# Side-chain replacements in a minibinder to a DNA alkylation repair enzyme

The target was a DNA alkylation repair enzyme from Methanocella sp. CWC-04, or possibly one domain of it. Its site was a mostly helical surface where aromatic and aliphatic side chains lay among lysines and arginines. Everything said here about binding, structures and outcomes alike, comes from computed predictions rather than measurement.

Target sequence: MAFIRDKELGTYGRSLQRSIIEVFPDGIMPYTDMSSWRYDASKWKRRAVPVAMIKLLKTVEDPVQLLDFIRPMMMDKERVVHQGLGWFLRETWKKYPVQVESFLLVWKDSSPRLIFQYATEKMTPENKARLKKAGKKN

Starting sequence of the 84-residue binder: SGEEKEKLKKIMKKVLEFFSEYFKENPDVYKETKDVRKTFELLKEFYKDIDEISESDVPIMRYVKGIDLEDMIDQIEKYKKKKQ

Computed backbone of the complex, before any changes:
């Protein structure tokens, strides 16, 4: 067993990061892959869709198309997919709060709560209260 | 064929072994750096399922993690500076 020092953390850890980037560069995920991956049997491919879409926020002016794209996924059953969706919604909310809040209001009583836990993380307590599932508080 | 998937598996194994060893020696880091811990546990979960991923889909690894490895290291280093 090798003892890991703080200096080795910076050197070796960043070397591993570079190795990952060289094999799998930060690249464009093909649209056709994203479209079908929303329904893929693999929860990891389904998760990849909303997480990859976070990068698209830099290039869009209106989030409605992105929100429509993930709509079929709002009833997904897998925790890692809920986390990906929530993360995407939180980042989208930072830029387009009105549109995301309206979207979330549609789903607040049906979608898994973990999506909302992630999506509303940076909202005020008043906004979070508006997005709670009806009858859940007690 | 299976070449890229095997490269991913080898790299992920190295990443998981590195941080597992580091957290054994620095359990306070694991406890106190929440995003680092969440990312590590997510990577462990993905690694268990990696054979479910076809060769053509190997590039999705960039989208399954929570934060980047560089961000993980930066957060650990920041935590360690506060503790000096």
């Amino acid at each position: 067993m090798a003892f890991i020092r703080d200096k080795e953390l910076g050197t070796y850890g960043r070397s591993l990061q570079r190795s990952i980037i060289e094999v799998f560069p930060d690249g464009i995920m093909p649209y056709t892959d994203m479209s079908s991956w929303r329904y893929d049997a693999s929860k990891w491919k389904r998760r990849a869709v909303p997480v990859a879409m976070i990068k698209l926020l830099k290039t869009v002016e209106d989030p409605v198309q992105l929100l429509d794209f993930i709509r079929p996924m709002m009833m997904d059953k897998e925790r890692v997919v809920h986390q990906g969706l929530g993360w995407f919604l939180r980042e989208t909310w930072k830029k387009y709060p009105v549109q995301v809040e309206s979207f979330l209001l549609v789903w607040k009583d049906s979608s898994p709560r973990l999506i909302f836990q992630y999506a509303t993380e940076k909202m005020t307590p008043e906004n979070k209260a508006r997005l709670k599932k009806a009858g859940k508080k007690n | 064929s299976g070449e890229e998937k095997e490269k991913l598996k080898k790299i992920m194994k190295k990443v998981l072994e590195f941080f597992s060893e580091y957290f054994k020696e620095n359990p306070d880091v694991y406890k106190e750096t929440k995003d680092v811990r969440k990312t590590f546990e997510l990577l462990k979960e993905f690694y268990k399922d990696i054979d479910e991923i076809s060769e053509s889909d190997v590039p999705i690894m960039r989208y399954v993690k929570g934060i980047d490895l560089e961000d993980m290291i930066d957060q650990i280093e920041k935590y360690k500076k506060k503790k000096q």

The binder met the site through helices 1, 3 and 4. Each step altered the template, the best design so far, and was compared with it. Replaced residues always belong to the binder, and the partners they touched to the target.

Step 1. Glutamate was put in place of Lys7, which grazed Val23; valine in place of Glu21, which had no steady partner; and valine in place of Leu42, which rested on Trp44 and Arg47. In this variant the predicted interaction was greatly weakened, and the template stayed. No reliable pose emerged. Valine may have been too short to fill the space beside the target's Trp44.

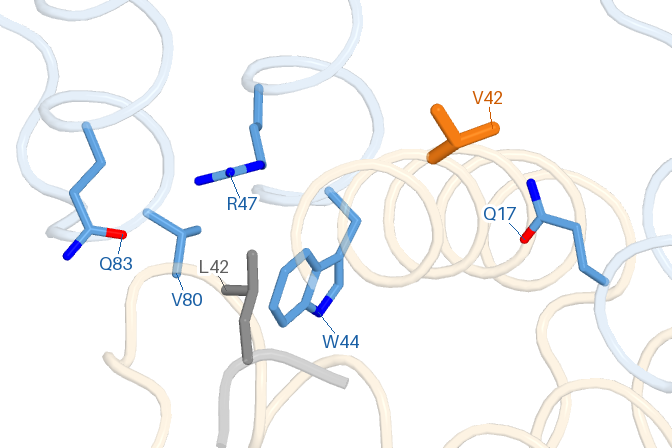
Valine in place of Leu42, overlaid on the template's pose near Trp44 and Arg47, with the old side chain gray, the new orange and target residues blue. Here and below, any dashes link polar atoms that lie close in one sampled model; the text goes by what most predictions agree on, which may be fewer bonds.

Step 2. Aspartate went in place of Glu45, which formed salt bridges with Lys43 and Arg79; proline in place of Ile60, which lay against Trp37, Trp44, Lys45 and Ala48; and methionine in place of Ile73, which touched Leu9, Gly13 and Arg14. The computed effect on binding was strongly unfavorable, and the template stood. The binder could not be placed confidently. Proline, lacking a backbone NH, may have disturbed helix 4, while aspartate offered less reach.

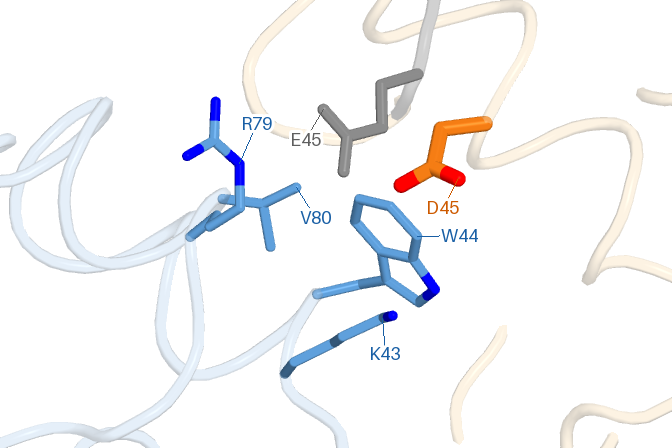
Aspartate in place of Glu45, with the target's Lys43, Trp44 and Arg79.

Step 3. This step put methionine in place of Asp49, a partner of Lys43 and Trp44; tyrosine in place of Val64, which met Trp44 and Arg47; and threonine in place of Leu69, which covered Leu16 and Gln17. The modelled complex was far less stable, and the variant was dropped. Its pose was uncertain. Tyrosine might have crowded the interface, and threonine offered less nonpolar surface than leucine.

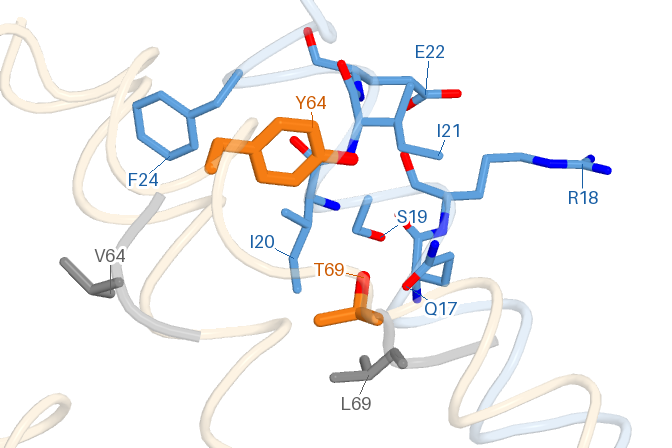
Threonine in place of Leu69 and tyrosine in place of Val64, overlaid on the template's pose near the target's Gln17, Ile20 and Phe24.

Step 4. Glutamine was set in place of Glu45, the partner of Lys43 and Arg79, and in place of Ile76, which touched Leu9. Leucine went in place of Tyr63, which hydrogen-bonded to the Gly27 backbone and packed against Met29, Ala48, Val51 and Ala52. The predicted consequence for complex formation was a large loss, leaving the template unchanged. No dependable pose was found, plausibly because both the charge at 45 and the ring and hydroxyl at 63 were gone.

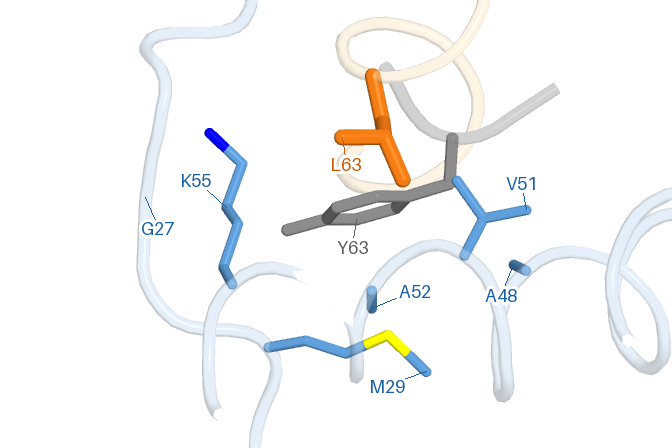
Leucine in place of Tyr63, overlaid on the template's pose near the target's Gly27, Met29 and Ala52.

Step 5. Aspartate went in place of Glu25, which touched Phe3; methionine in place of Leu42, beside Trp44 and Arg47; and alanine in place of Asp49, which bonded to Lys43 and Trp44. Predicted affinity worsened sharply, and the template was kept. Without a credible pose, the loss could not be traced to any one replacement.

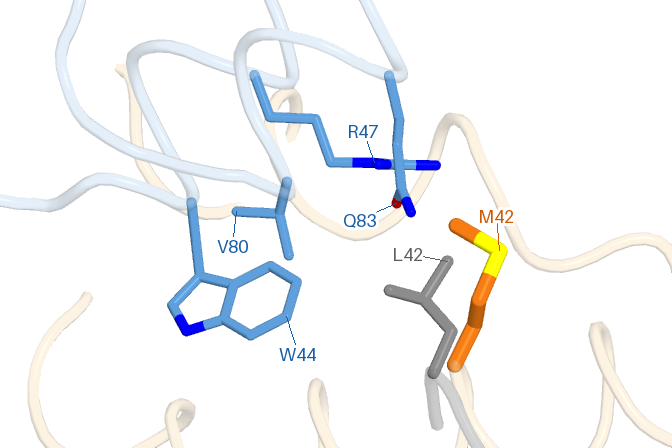
Methionine in place of Leu42, overlaid on the template's pose near the target's Trp44 and Arg47.

Step 6. The replacements were isoleucine in place of Leu8, which lay on Phe24; methionine in place of Ile53, a loop residue brushing Ser42 and Trp44; and tryptophan in place of Asp74, which paired with Arg14. The modelled interaction was weakened, and none was retained. Ile8 added Val23 and Met53 settled on Trp44, but Trp74 found no steady partner, and the binder's Val64 lost its backbone hydrogen bond to Arg47. The lost polar contacts probably outweighed the added packing.

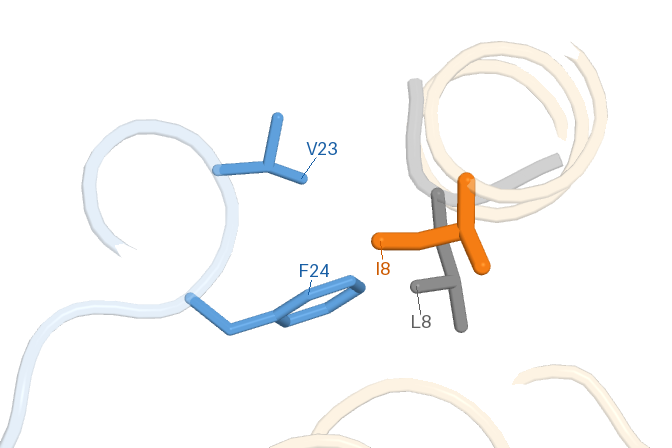
Isoleucine in place of Leu8, with the target's Val23 and Phe24.

Step 7. Valine was put in place of Ile11, which met Ser19 and Ile20, and leucine in place of Met61, which skimmed Ile20. The computed effect on binding was neutral, so the template stayed. Val11 kept the same partners and Leu61 reached Phe24, suggesting that both positions tolerated modest changes of nonpolar shape.

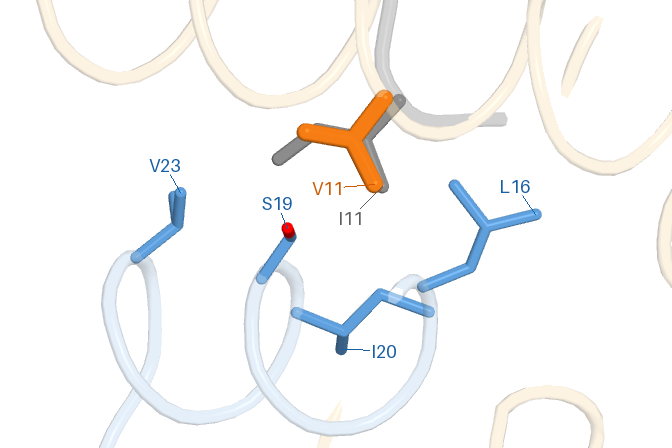
Valine in place of Ile11, with the target's Ser19 and Ile20.

Step 8. Lysine went in place of Glu21, which lacked a steady partner, and aspartate in place of Lys38 on helix 3, which grazed Tyr118. The predicted complex was more stable, and the variant became the template. Lys21 lay against Ile4, and Asp38 hydrogen-bonded to Tyr118. Two nearly idle positions had gained partners, which may explain the improvement, although the binder's Tyr22 lost its bond to Asp6.

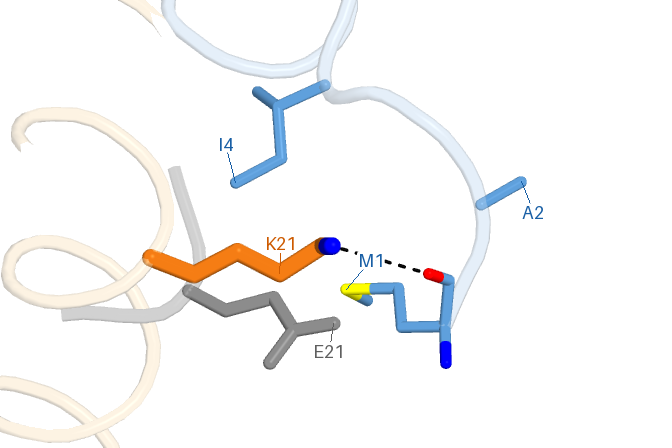
Lysine in place of Glu21, with the target's Met1, Ala2 and Ile4.

Step 9. This step put methionine in place of Lys34, which brushed Gln117 and Tyr118; phenylalanine in place of Met61, now on Phe24; and glutamine in place of Arg62, which met Asp26 and the Pro25 backbone. The predicted consequence was a large gain, and all three were carried forward. Phe61 covered Ile20 and Phe24, Gln62 joined it on Phe24, and Met34 touched Glu121. The binder's Asp35 also paired with Arg90. Fuller burial of the nonpolar patch and less positive charge facing a basic site may both have helped.

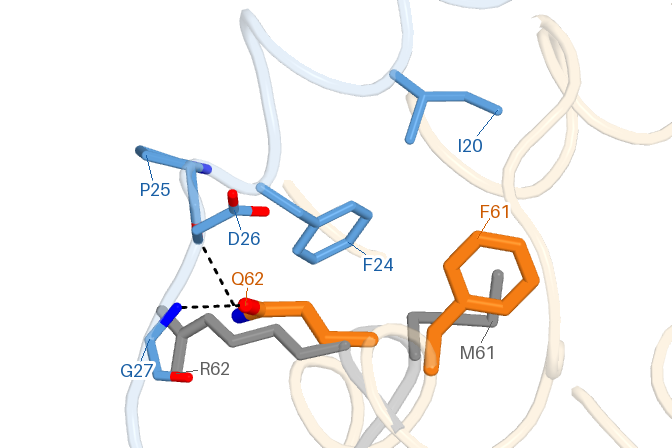
Glutamine in place of Arg62 and phenylalanine in place of Met61, with the target's Ile20, Phe24 and Asp26.

Step 10. Aspartate went in place of Tyr22, which lay on Ile4 and Leu9, and asparagine in place of Pro59, which grazed Phe24. Predicted affinity fell steeply, and the template stood. No trustworthy pose remained. Aspartate probably suited the nonpolar partners poorly and brought like charge toward the target's Asp6.

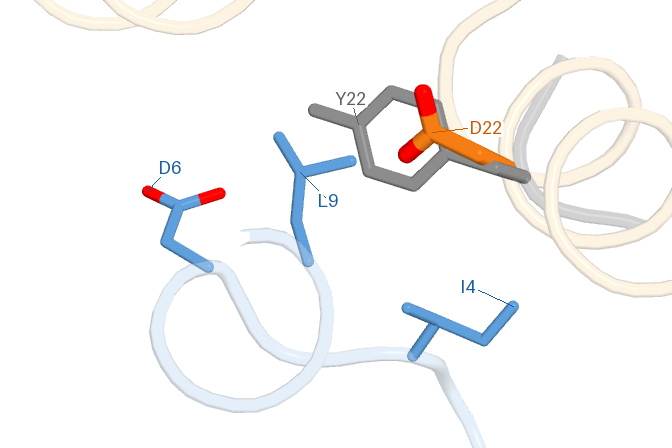
Aspartate in place of Tyr22, overlaid on the template's pose near the target's Ile4, Asp6 and Leu9.

Step 11. Valine was again put in place of Ile11, beside Ser19 and Ile20, now with glutamine in place of Glu25, which touched Phe3 and bonded to the Ile4 backbone, and methionine in place of Lys65, which had no steady partner. The modelled interaction was strengthened, giving a new template. Gln25 kept its contacts and also packed against Ile4, Val11 retained Ile20, and Met65 skimmed Ile20 and Arg47. Because valine had been part of the neutral step 7, removing charge at 25 or 65 seemed the likelier cause.

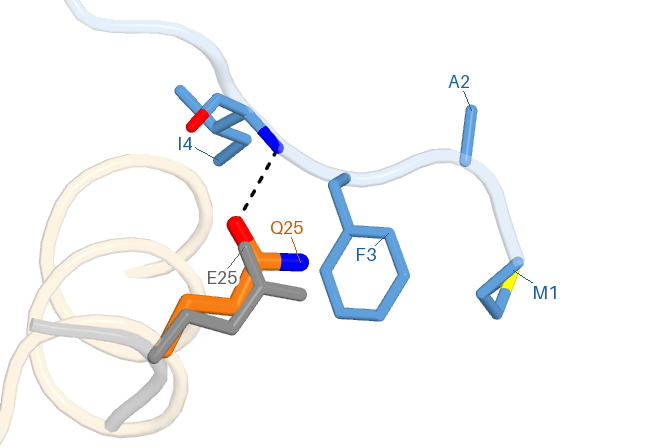
Glutamine in place of Glu25, with the target's Phe3 and Ile4.

Step 12. Glutamate went in place of Lys14, which lay on Leu16; lysine in place of Ile60, now against Pro30, Thr32 and Trp37; and serine in place of Gly66, which grazed Gln17, Ile20 and Ile21. The computed effect on binding was favorable, and the variant became the template. Lys60 ran along Met29, Met34 and Trp37 and bonded to the Asp33 backbone. Ser66 bonded to Gln17 and touched Ile21, while Glu14 made only glancing contact. Side chains able both to pack and to hydrogen-bond apparently suited positions 60 and 66.

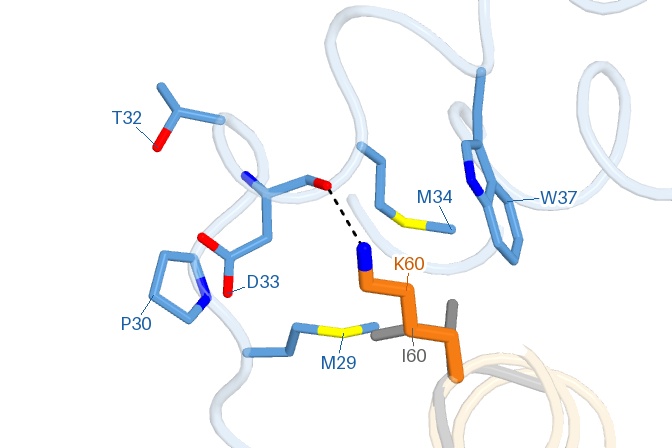
Lysine in place of Ile60, with the target's Met29, Asp33, Met34 and Trp37.

Step 13. The replacements were leucine in place of Phe18, which covered Met1, Ile4, Leu9 and Tyr12; serine in place of Asp38, bonded to Tyr118; and asparagine in place of Lys80, paired with Asp6. The predicted complex was about equally stable, and the template stayed. Leu18 lost only Met1, while Ser38 and Asn80 hydrogen-bonded to the old partners, so charge appeared dispensable at both positions.

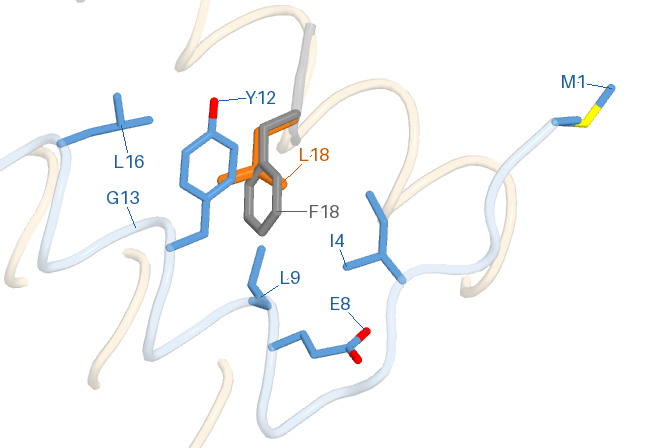
Leucine in place of Phe18, with the target's Ile4, Leu9 and Tyr12.

Step 14. Leucine went in place of Glu45, the partner of Lys43 and Arg79; arginine in place of Asp57, which paired with Lys45 and touched Trp37; and arginine in place of Leu69, on Leu16 and Gln17. The predicted consequence was a severe loss, and the variant was set aside. No firm pose emerged. Removing acids and adding arginines probably turned attraction to this basic surface into repulsion.

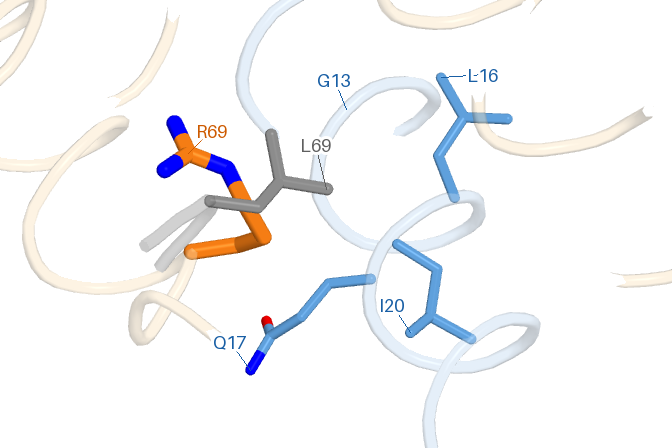
Arginine in place of Leu69, overlaid on the template's pose near the target's Leu16, Gln17 and Ile20.

Step 15. This step put tyrosine in place of Phe18, on Met1, Ile4, Leu9 and Tyr12; glutamate in place of Phe19, on Leu9; and alanine in place of Asp49, bonded to Trp44. Predicted affinity was maintained, and the template was kept. Tyr18 met Glu8 and Leu9, while Glu19 and Ala49 scarcely reached their old partners. New helix 1 contacts with the target's Tyr12 may have compensated. Asp49 was evidently not essential in this template.

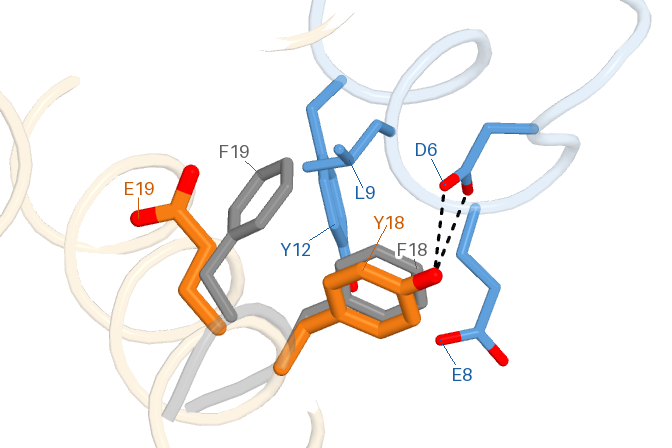
Tyrosine in place of Phe18 and glutamate in place of Phe19, with the template overlaid on the new pose near the target's Glu8, Leu9 and Tyr12.

Step 16. Tyrosine went in place of Leu42, which touched Trp44, Arg47 and Val80; glutamate in place of Val64, on Ala48 and Val51; and isoleucine in place of Leu69, on Leu16 and Gln17. The modelled interaction was preserved, and the template stood. Tyr42 kept its partners, Ile69 lay on Gln17 and Ile20, and Glu64 added a salt bridge to Arg47. That gain was perhaps offset when the binder's Glu45 parted from Arg79.

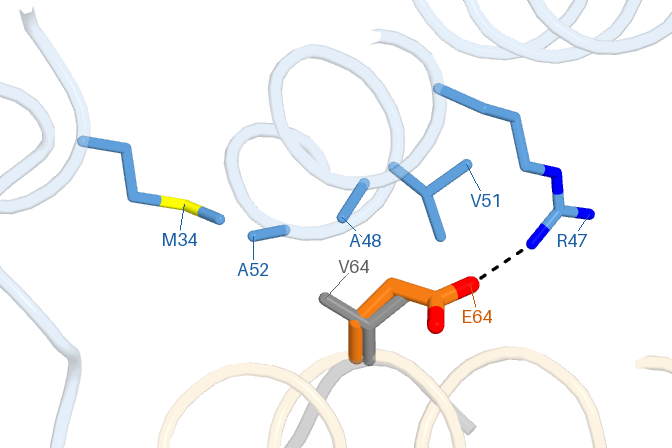
Glutamate in place of Val64, with the target's Arg47, Ala48 and Val51.

Step 17. Phenylalanine was set in place of Leu42, beside Trp44, Arg47 and Val80, and valine in place of Glu70, which touched Gln17 and paired with Lys55. The computed effect on binding was neutral, and neither was adopted. Phe42 held Trp44 and Arg47, and Val70 held Gln17. The salt bridges to the target's Lys55 and Arg79 vanished, but new packing elsewhere may have balanced them.

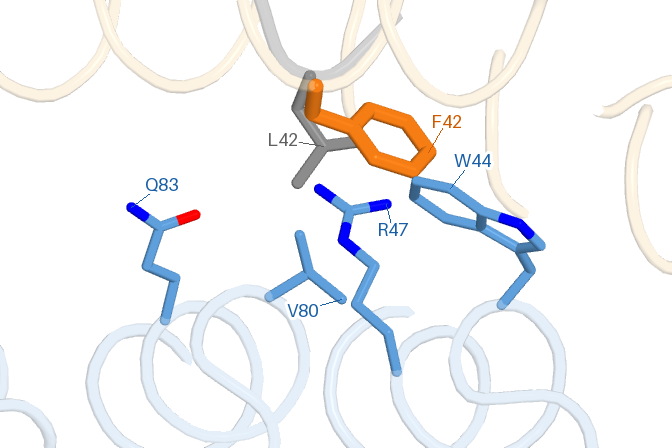
Phenylalanine in place of Leu42, with the target's Trp44, Arg47 and Val80.

Step 18. Tyrosine went in place of Val15, on Leu16; tryptophan in place of Asp35, paired with Arg90 but near the like-charged Glu121; and serine in place of Tyr63, which nestled among Ile21, Phe24, Ile28, Met29, Ala52 and Lys55 and bonded to the Gly27 and Met29 backbone. The predicted complex was less stable, and the template remained. Tyr15 kept Leu16 and Trp35 spread over Gln83, Trp87, Arg90 and Tyr118, but Ser63 merely brushed Asp26. Vacating the tyrosine's pocket was the likeliest cost.

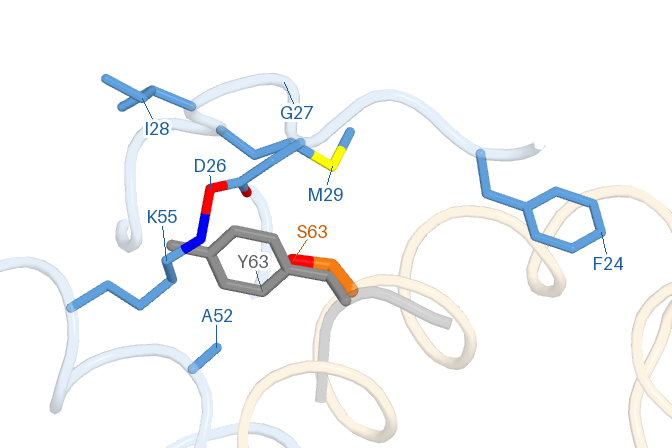
Serine in place of Tyr63, with the target's Phe24, Gly27, Met29 and Ala52.

Step 19. Threonine was put in place of Asp35, the partner of Arg90, and tyrosine in place of Phe61, by now against Trp37, Trp44 and Lys45. The predicted consequence was a large loss, and the template was retained. The pose shifted, neither new residue held a steady contact, and helix 1 lost packing. The missing salt bridge or a hydroxyl poorly accommodated among the tryptophans could have been responsible.

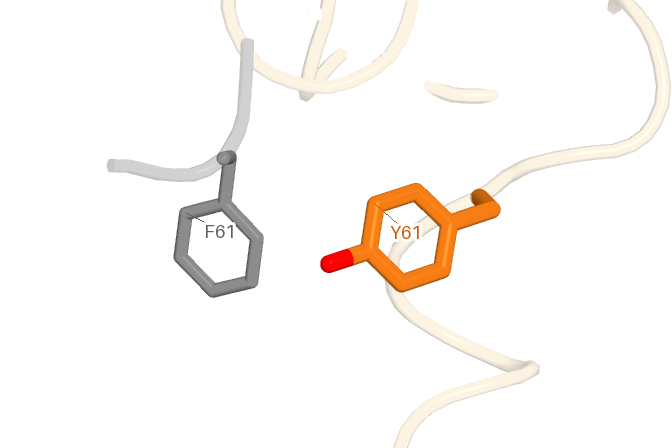
Tyrosine in place of Phe61, with the template overlaid on the new pose and no target residue near enough to draw.

The best design was the template from step 12, carrying the replacements of steps 8, 9, 11 and 12. It was predicted to bind far better than the start, with a confidently modelled interface.

Final sequence: SGEEKEKLKKVMKEVLEFFSKYFKQNPDVYKETMDVRDTFELLKEFYKDIDEISESDVPKFQYVMSIDLEDMIDQIEKYKKKKQ

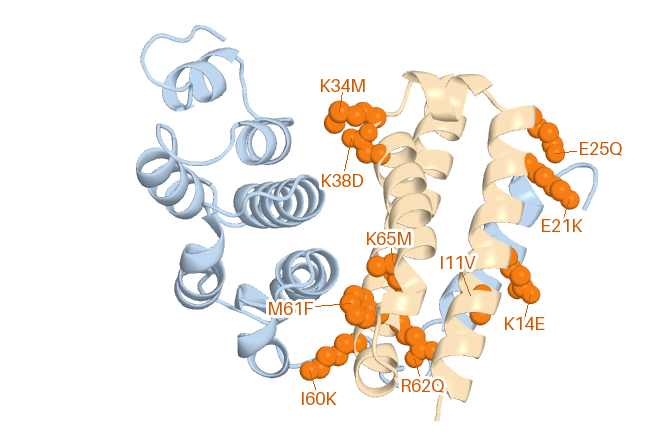
The final complex, with the target pale blue, the binder pale orange and side chains that differ from the start as orange spheres.

Replacements always came in groups, so the lessons for single positions are inferences. On binder helix 4, the predictions favored tyrosine at 63, filling the pocket by the target's Met29 and bonding to its backbone; phenylalanine at 61, against Trp37 and Trp44; lysine at 60 and serine at 66, for packing with hydrogen bonds; and leucine or isoleucine at 69. On helix 3, they favored leucine or an aromatic ring at 42, beside the target's Trp44, and a hydrogen-bonding group at 38 for Tyr118. On helix 1, they favored large side chains with nonpolar surface at 18 and 22, over the target's Leu9, with lysine at 21 and glutamine at 25 along its N-terminus.

The predictions also favored acids facing the target's basic residues: Glu45 for Lys43 and Arg79, Asp35 for Arg90, Asp57 for Lys45 and Asp74 for Arg14. Every variant that altered one of these fared worse. The other changes to avoid, on the same predictions, were proline at 60, smaller side chains at 22 or 63, tyrosine at 61, and threonine or arginine at 69.